# Single and paired replacements in a minibinder against a DUF2617 family protein

The target is a DUF2617 family protein from Hymenobacteraceae, or possibly one domain of it, and the binder is a 75-residue miniprotein.

Target sequence: MSEKIYSELQHLPGLPLTKTTRLGHVQFFHFGKAHITNASGLILDVGAWTLEVACHWQLEEAGTVAIRFEDAGIPRDTQALADPTFDPLVPGSNLRDRKLQELVRHQREHLQVQQVAATPDGDIIITFANQQVLHIRPSQGVLETTAYFWRFFSNTGTQEALSFGPNGVERA

Starting binder: GKQKIRADVRAIPGTNKLYVHADIEDDDDGEVTRLVADQIVEPEPEVMRQIQIFGTFQLPLKVNGKTYTVKAELQ

In silico complex, binder last:
């Protein structure tokens, strides 16, 4: 189980974390850089690989949690804190979104993947060149509304996605 | 000719619509045209999903009968 995950994630070392996006409760981490043209002719800036996360995750730095999963419940700044209509599901609205945006904008050259690890519980541990650690943590919590806890896929290749969910790894 | 284009794009909550604000400077060999456009566009749902997942894209935008290629990032 963890060896299959580890083997597939070996596409990541050497790639930078280039972009993060969020759709509802699902967080996307995009690694590397590529372009695709969709069926409508729209050109999209994509990562070479994407990790789609529907479970608990956090960013760790020097043994502490720098970006908490729960920061999504906190408005992004002082102005948003005073807004009674705060909706954490709106992309960009919350502190977690702000912290990720600032990280990628200011530290991109330092967020090259150095190594990856996987656990029997399906956790993913990604260590960057700056020694920050992205920890994907299905062991600590999952979103009840999805069929998977995380997915890993190429945006430019023909490889099948690797999914981890309630029945373990699919396409393992 | 040179074109300097800046765009701010955001999703309108609860809809499949995007609000696009574009600031276009079109310098045709010293003859500068400056345009500001505020438009609402409605991509097909599948295209909207891709825009939301990837966040950065190149959008054709028609302003005063001329089409500009706008590189945009979803806010």
């Amino acid at each position: 189980m963890s060896e299959k995950i580890y083997s597939e994630l070996q596409h990541l070392p050497g790639l930078p974390l280039t972009k993060t996006t969020r759709l509802g409760h699902v967080q996307f981490f995009h690694f590397g850089k590529a372009h695709i043209t969709n069926a409508s002719g729209l050109i999209l800036d994509v990562g070479a690989w994407t990790l789609e996360v529907a479970c608990h995750w956090q960013l760790e730095e020097a043994g502490t949690v720098a970006i908490r999963f729960e920061d999504a419940g906190i408005p992004r700044d002082t102005q948003a804190l005073a807004d009674p209509t705060f909706d954490p599901l709106v992309p960009g609205s919350n502190l977690r979104d702000r912290k990720l945006q600032e990280l990628v904008r200011h530290q991109r050259e330092h967020l090259q993947v150095q190594q990856v690890a996987a656990t029997p519980d399906g956790d993913i541990i990604i260590t960057f060149a700056n020694q920050q650690v992205l920890h994907i943590r299905p062991s600590q919590g999952v979103l009840e509304t999805t069929a998977y806890f995380w997915r890993f896929f190429s945006n430019t290749g023909t490889q099948e996605a690797l999914s981890f969910g309630p029945n373990g790894v699919e396409r393992a | 000719g040179k074109q300097k284009i800046r765009a701010d794009v955001r999703a309108i909550p609860g809809t499949n619509k995007l609000y696009v604000h574009a600031d276009i400077e079109d310098d045709d060999d010293g003859e500068v045209t400056r345009l500001v456009a505020d438009q609402i566009v409605e991509p097909e749902p599948e295209v909207m999903r891709q825009i939301q997942i990837f966040g950065t894209f190149q959008l054709p935008l028609k302003v005063n009968g001329k089409t500009y290629t706008v590189k945009a990032e979803l806010q």

The binder docks mainly through the end of its first helix and its fourth strand. From the helix, Gln50, Ile51, Gln52, Ile53 and Phe54 lie against a largely nonpolar target surface that includes Leu23, Phe28, Leu42, Leu44 and Val46. In the strand, binder Thr56 and Gln58 make backbone hydrogen bonds with target Asp45 and Ile43, while Phe57 between them rests on target Leu42 and Leu44. Binder Lys71, on the fifth strand, adds a salt bridge to Asp45.

All structures and binding outcomes here are computer predictions, not measurements. Each variant is built on and compared with the template, meaning the best design up to that point.

## Ile51Thr

Binder Ile51 sits in the helix and leans on target Leu42. With threonine in its place, predicted binding is sharply reduced, and the complex cannot be modelled with confidence. Threonine keeps isoleucine's branching but is shorter and carries a hydroxyl, so it probably makes a poor partner for leucine.

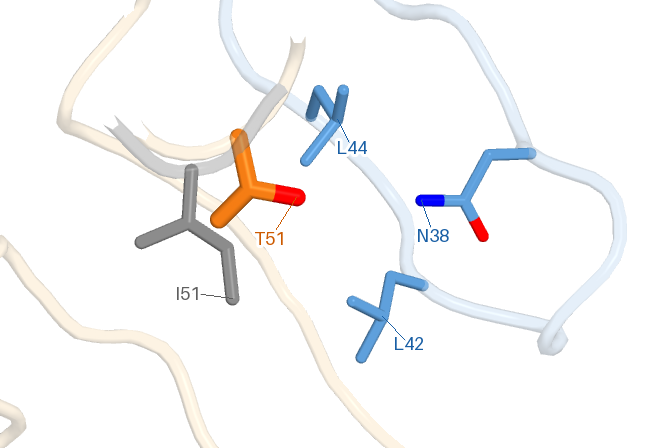
Ile51Thr beside target Asn38, Leu42 and Leu44, with the old side chain in gray, the new one in orange and target residues in blue. Each close-up shows one of several predicted models, with close polar atoms joined by dashes; the discussion ignores those that don't recur across predictions.

## Gln52Arg

The next helix residue, Gln52, lies against target Leu23. Arginine here leaves predicted binding essentially unchanged. It touches the same leucine, suggesting that the carbon stem common to both side chains is enough and the added charge matters little.

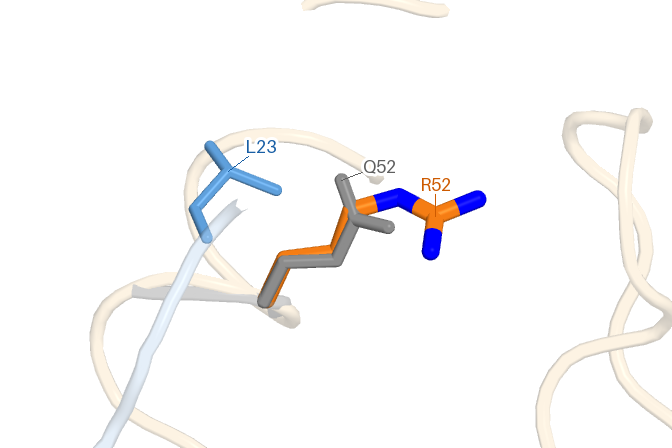
Gln52Arg next to target Leu23.

## Phe54Thr

At the end of the binder's helix, Phe54 contacts target His30, Val46 and Asn155, and its backbone hydrogen-bonds to Lys19. Predicted affinity falls with threonine, and no reliable binding mode emerges. The backbone bond remains possible in principle, so the likelier cost is losing a broad ring that spans these target side chains.

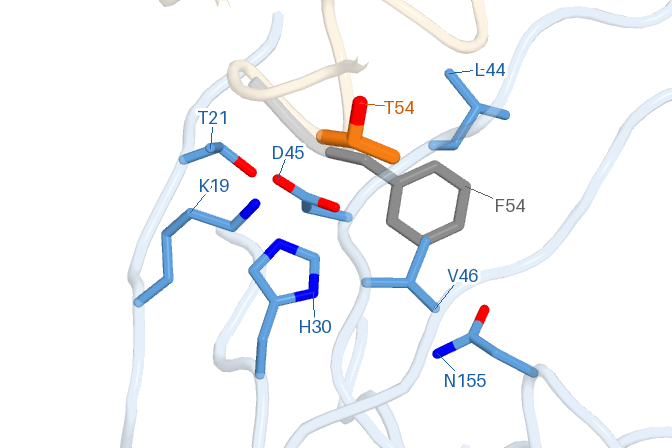
Phe54Thr among target residues including Lys19, His30, Val46 and Asn155.

## Ile53Tyr

Binder Ile53 presses against target Phe28, while its backbone hydrogen-bonds to Thr21 and His30. Tyrosine brings a steep drop in predicted affinity and leaves the docking uncertain. Its rigid, hydroxyl-tipped ring may not fit where isoleucine does, and displacing the helix could also break the backbone bonds.

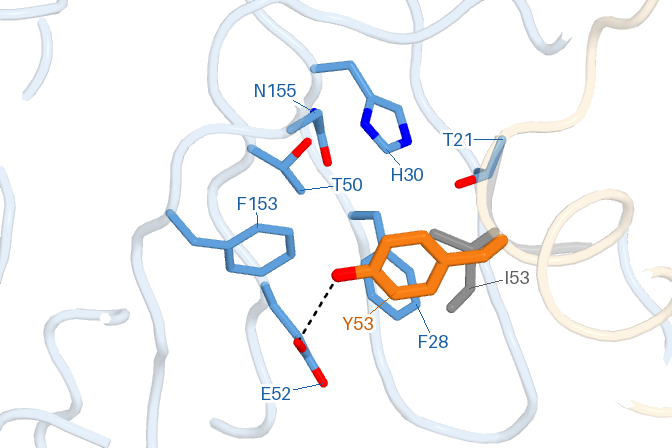
Ile53Tyr with surrounding target residues, including Thr21, Phe28 and His30.

## Lys71Gly

This replacement removes the fifth-strand side chain that forms a salt bridge with target Asp45. Predicted binding stays about level, and the template is kept. Gly71 has no consistent contact with the target, so the bridge seems dispensable. Exposed ion pairs often contribute little because water solvates the separated charges well.

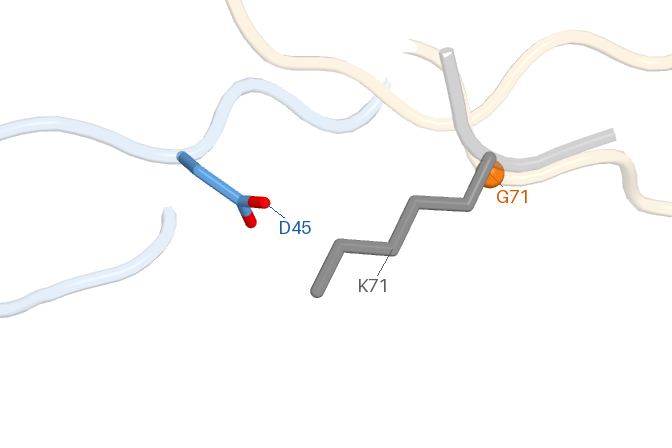
Lys71Gly near target Asp45.

## Ile53Ser

Here serine replaces the binder isoleucine that meets target Phe28. Predicted binding is greatly reduced, with no dependable model of the complex. Serine is probably too small and polar to cover the ring. Together with the tyrosine result, this points to a site that needs a nonpolar side chain of suitable shape.

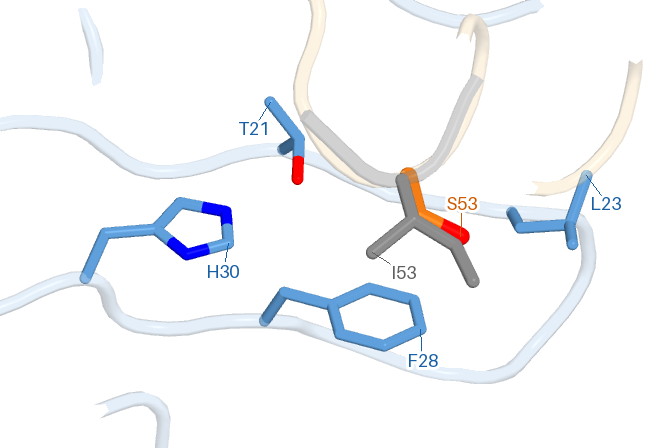
Ile53Ser amid target Thr21, Leu23, Phe28 and His30.

## Ile51Gln/Leu59Thr

Both binder residues face target Leu42: Ile51 rests on it from the helix, and Leu59 only grazes it from the fourth strand. The pair lowers predicted affinity drastically, and the binder's placement becomes unreliable. Two polar groups beside a leucine are a plausible cause. This agrees with Ile51Thr, although the effects of the two replacements cannot be separated.

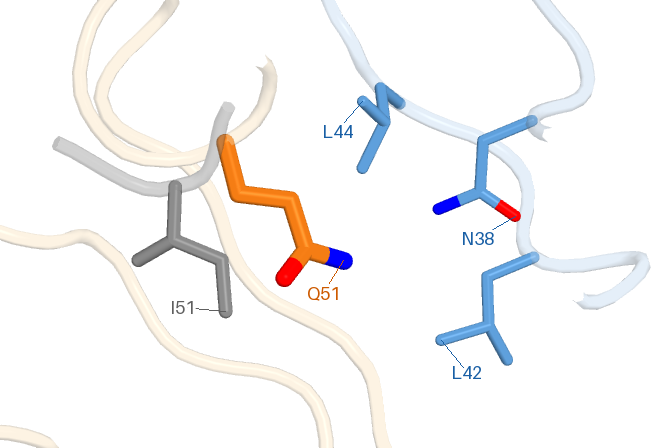
The Ile51Gln replacement with target Asn38, Leu42 and Leu44.

## Gly55Arg

Gly55 forms the loop between the binder's helix and fourth strand, just brushing target Thr21. With arginine, predicted binding is improved, and this variant becomes the template.

Arg55 now lies against Thr21. Elsewhere, binder Leu59 settles onto target Leu42, while binder Thr56 loses its hydrogen bond to Lys19. The gain probably comes from a long side chain covering surface that glycine cannot reach, perhaps helped by the closer fit of Leu59.

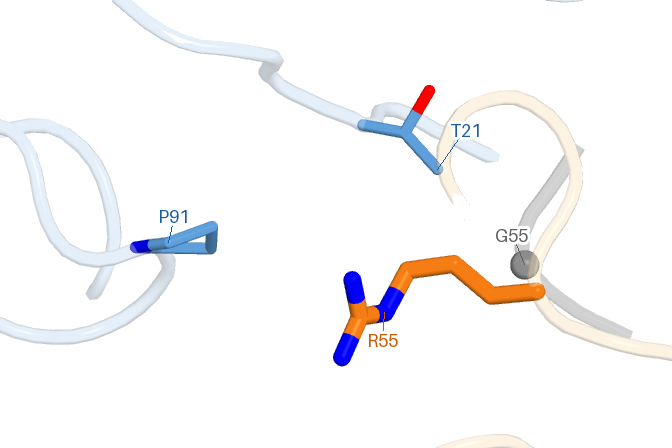
Gly55Arg alongside target Thr21 and Pro91.

## Phe54Arg/Phe57Lys

Binder Phe54 contacts target His30, Val46 and Asn155, and Phe57 covers Leu42 and Leu44. Exchanging both for basic residues causes a large fall in predicted affinity, and no trustworthy docking remains. Burying charges against this mostly nonpolar surface is likely to be costly. Phe54Thr already suggests that the first ring matters, but Phe57's share is unknown.

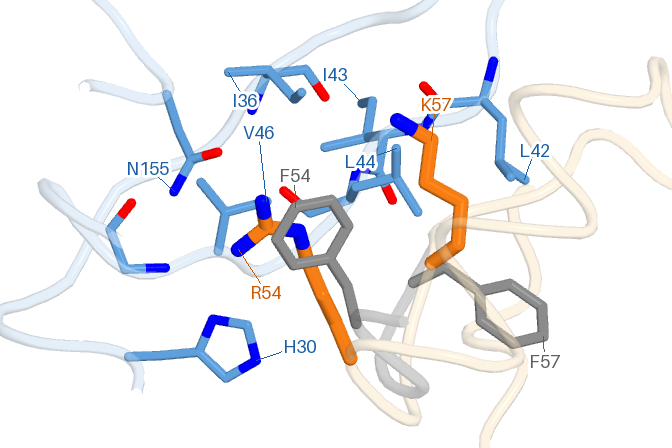
Phe54Arg/Phe57Lys laid onto the earlier design's pose, near target His30, Leu42, Leu44, Val46 and Asn155.

## Gln50Lys

In the binder's helix, Gln50 hydrogen-bonds to target Asn38 and touches Leu44. Predicted affinity rises with lysine, which is carried forward alongside Arg55.

Lys50 keeps the Leu44 contact, reaches target Ile36 and hydrogen-bonds to Asn155. Binder Glu44 takes over the bond to Asn38, and Ile51 extends to target Leu44. In exchange, contact loosens between Gln52 and Leu23 and between Arg55 and Thr21, and Ile53 loses its backbone bond to His30. Lysine's long stem and polar tip plausibly suit this mixed patch, though the broader rearrangement may contribute too.

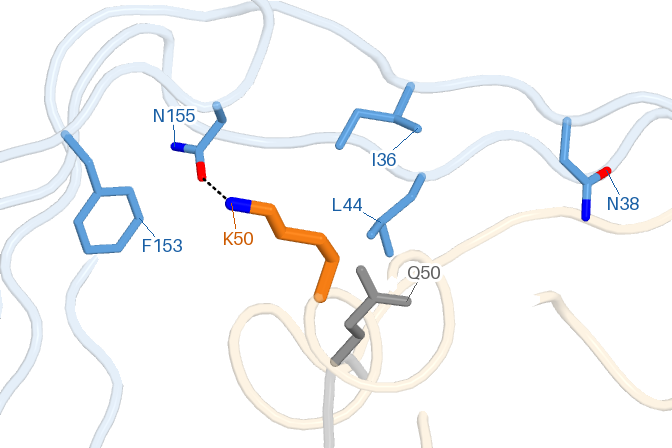
Gln50Lys with target Ile36, Asn38, Leu44, Phe153 and Asn155.

## Glu44Asn/Gln52Asn

Binder Glu44, in the loop before the helix, touches and hydrogen-bonds to target Asn38, while Gln52 now only skims Leu23. When both become asparagine, predicted binding is much reduced.

Asn44 makes no lasting target contact, and Lys50 loses its bond to Asn155. However, Asn52 does rest on Leu23, Arg55 reaches target Pro91 and the backbone of Arg22, and Thr56 gains a backbone bond with Asp45. The lost polar contacts may matter, but this mixed exchange does not explain so large a drop.

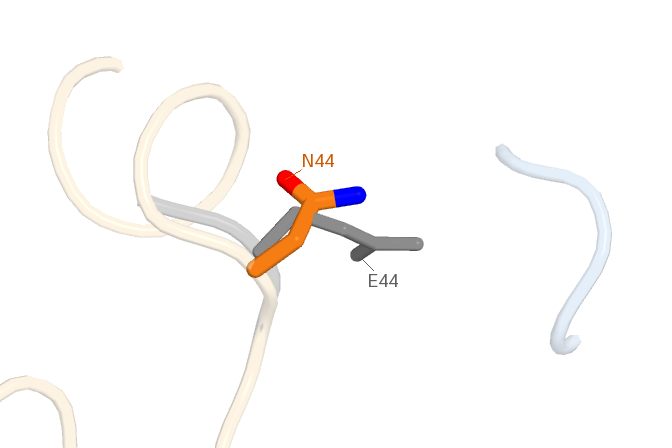
Glu44Asn, with the old binder laid onto the new pose and no target residue close enough to be drawn.

## Ile53Met

In the current template, binder Ile53 touches target Phe28 and makes a backbone bond to Thr21. Methionine gives no appreciable change in predicted affinity, so isoleucine stays. Met53 preserves both interactions and also reaches target His30 and Phe153. Being flexible and nonpolar, it can presumably adapt where tyrosine and serine cannot, but a longer contact list need not mean tighter predicted binding.

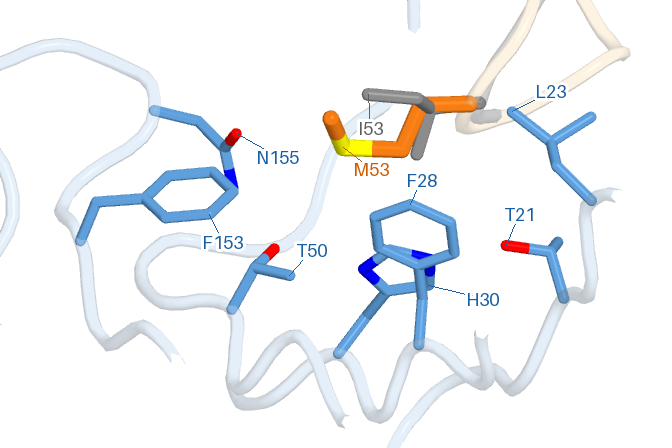
Ile53Met among target residues including Thr21, Phe28, His30 and Phe153.

## Pro43Phe/Ile51Met

Binder Pro43 is a loop residue with only glancing contact to target Asn38 and Leu42, whereas Ile51 sits on both Leu42 and Leu44. Together, the replacements improve predicted binding, and both enter the template.

Met51 covers the same leucines, and Phe43 scarcely reaches Leu42. Arg55 now contacts target Thr21 and Pro91 and hydrogen-bonds to the Arg22 backbone. Meanwhile, binder Glu44 lets go of Asn38, and Lys50 leaves Ile36. Methionine may mould better to the leucines, or removing proline may let the loop and helix reseat. Neither replacement is tested alone, so the credit belongs to the pair.

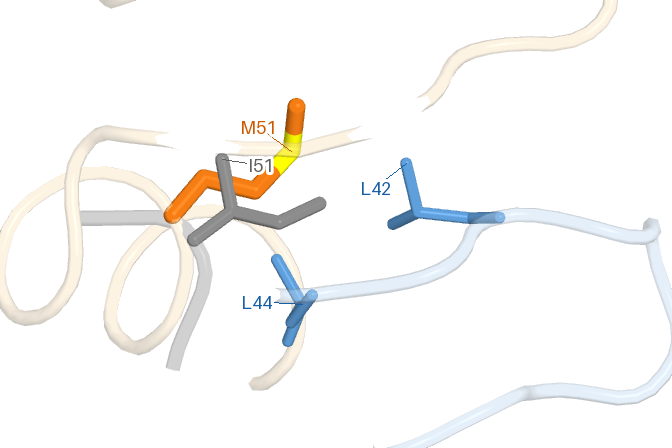
The Ile51Met replacement against target Leu42 and Leu44.

## Arg49Lys

Arg49, in the binder's helix, lies close to the similarly charged target Arg151. Predicted binding is effectively the same with lysine, and the template stands. Lys49 has no stable target contact, which suggests that any repulsion from the arginine costs little. Since both residues are positive, this says nothing about a neutral or acidic side chain.

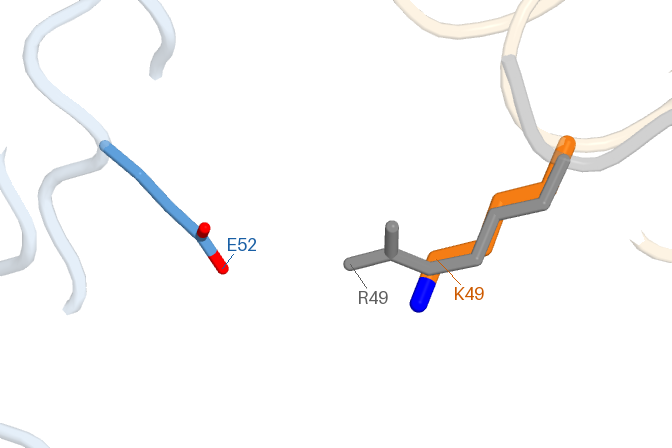
Arg49Lys near target Glu52.

## Met51Val/Leu59Trp

Binder Met51 spans target Leu42 and Leu44, and Leu59 meets Leu42 from the strand. This variant shrinks the first and enlarges the second. Predicted affinity falls, so neither is kept.

Val51 retains only Leu44, while Trp59 and Phe43 rest on Leu42. Binder Lys50 loses its contact with Leu44, and Thr56 loses hydrogen bonds to Lys19 and Asp45. Valine may be too short to bridge the leucines, or tryptophan may nudge the strand out of position.

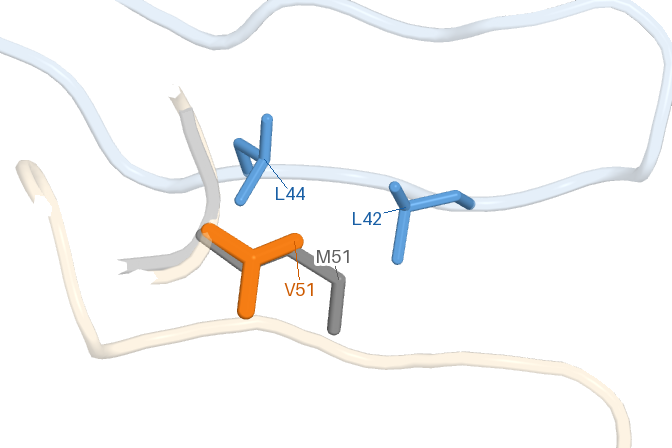
The Met51Val replacement beside target Leu42 and Leu44.

## The resulting design

The best design carries Pro43Phe/Gln50Lys/Ile51Met/Gly55Arg. Its predicted binding is greatly improved over the start, and its interface is modelled with confidence.

Final binder: GKQKIRADVRAIPGTNKLYVHADIEDDDDGEVTRLVADQIVEFEPEVMRKMQIFRTFQLPLKVNGKTYTVKAELQ

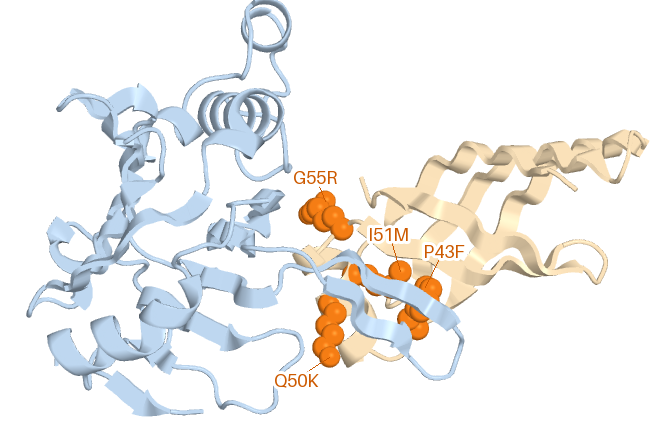
The whole final complex, with the target in pale blue, the binder in pale orange and side chains that differ from the start as orange spheres.

## What this target wants from a binder

The predictions favor nonpolar cover over target Leu42 and Leu44, supplied by binder positions 51, 57 and 59. Position 51 suits isoleucine or, with Phe43, methionine. Position 53 needs a medium-sized hydrophobic side chain, isoleucine or methionine, against target Phe28, and position 54 favors keeping phenylalanine against His30 and Val46. Binder Thr56 and Gln58 hold the strand through backbone pairing with target Asp45 and Ile43, which looks worth preserving although neither residue is varied.

Around this core, the predictions favor long side chains with polar tips: lysine at 50 beside target Leu44, and arginine at 55 reaching Thr21, Pro91 and the Arg22 backbone. Lysine at 49, arginine at 52 and glycine at 71 make little difference.

The replacements to avoid are threonine at 51 or 54 and serine or tyrosine at 53. Predicted binding also suffers with the pairs Ile51Gln/Leu59Thr, Phe54Arg/Phe57Lys, Glu44Asn/Gln52Asn and Met51Val/Leu59Trp, though the cost cannot be assigned to either member alone.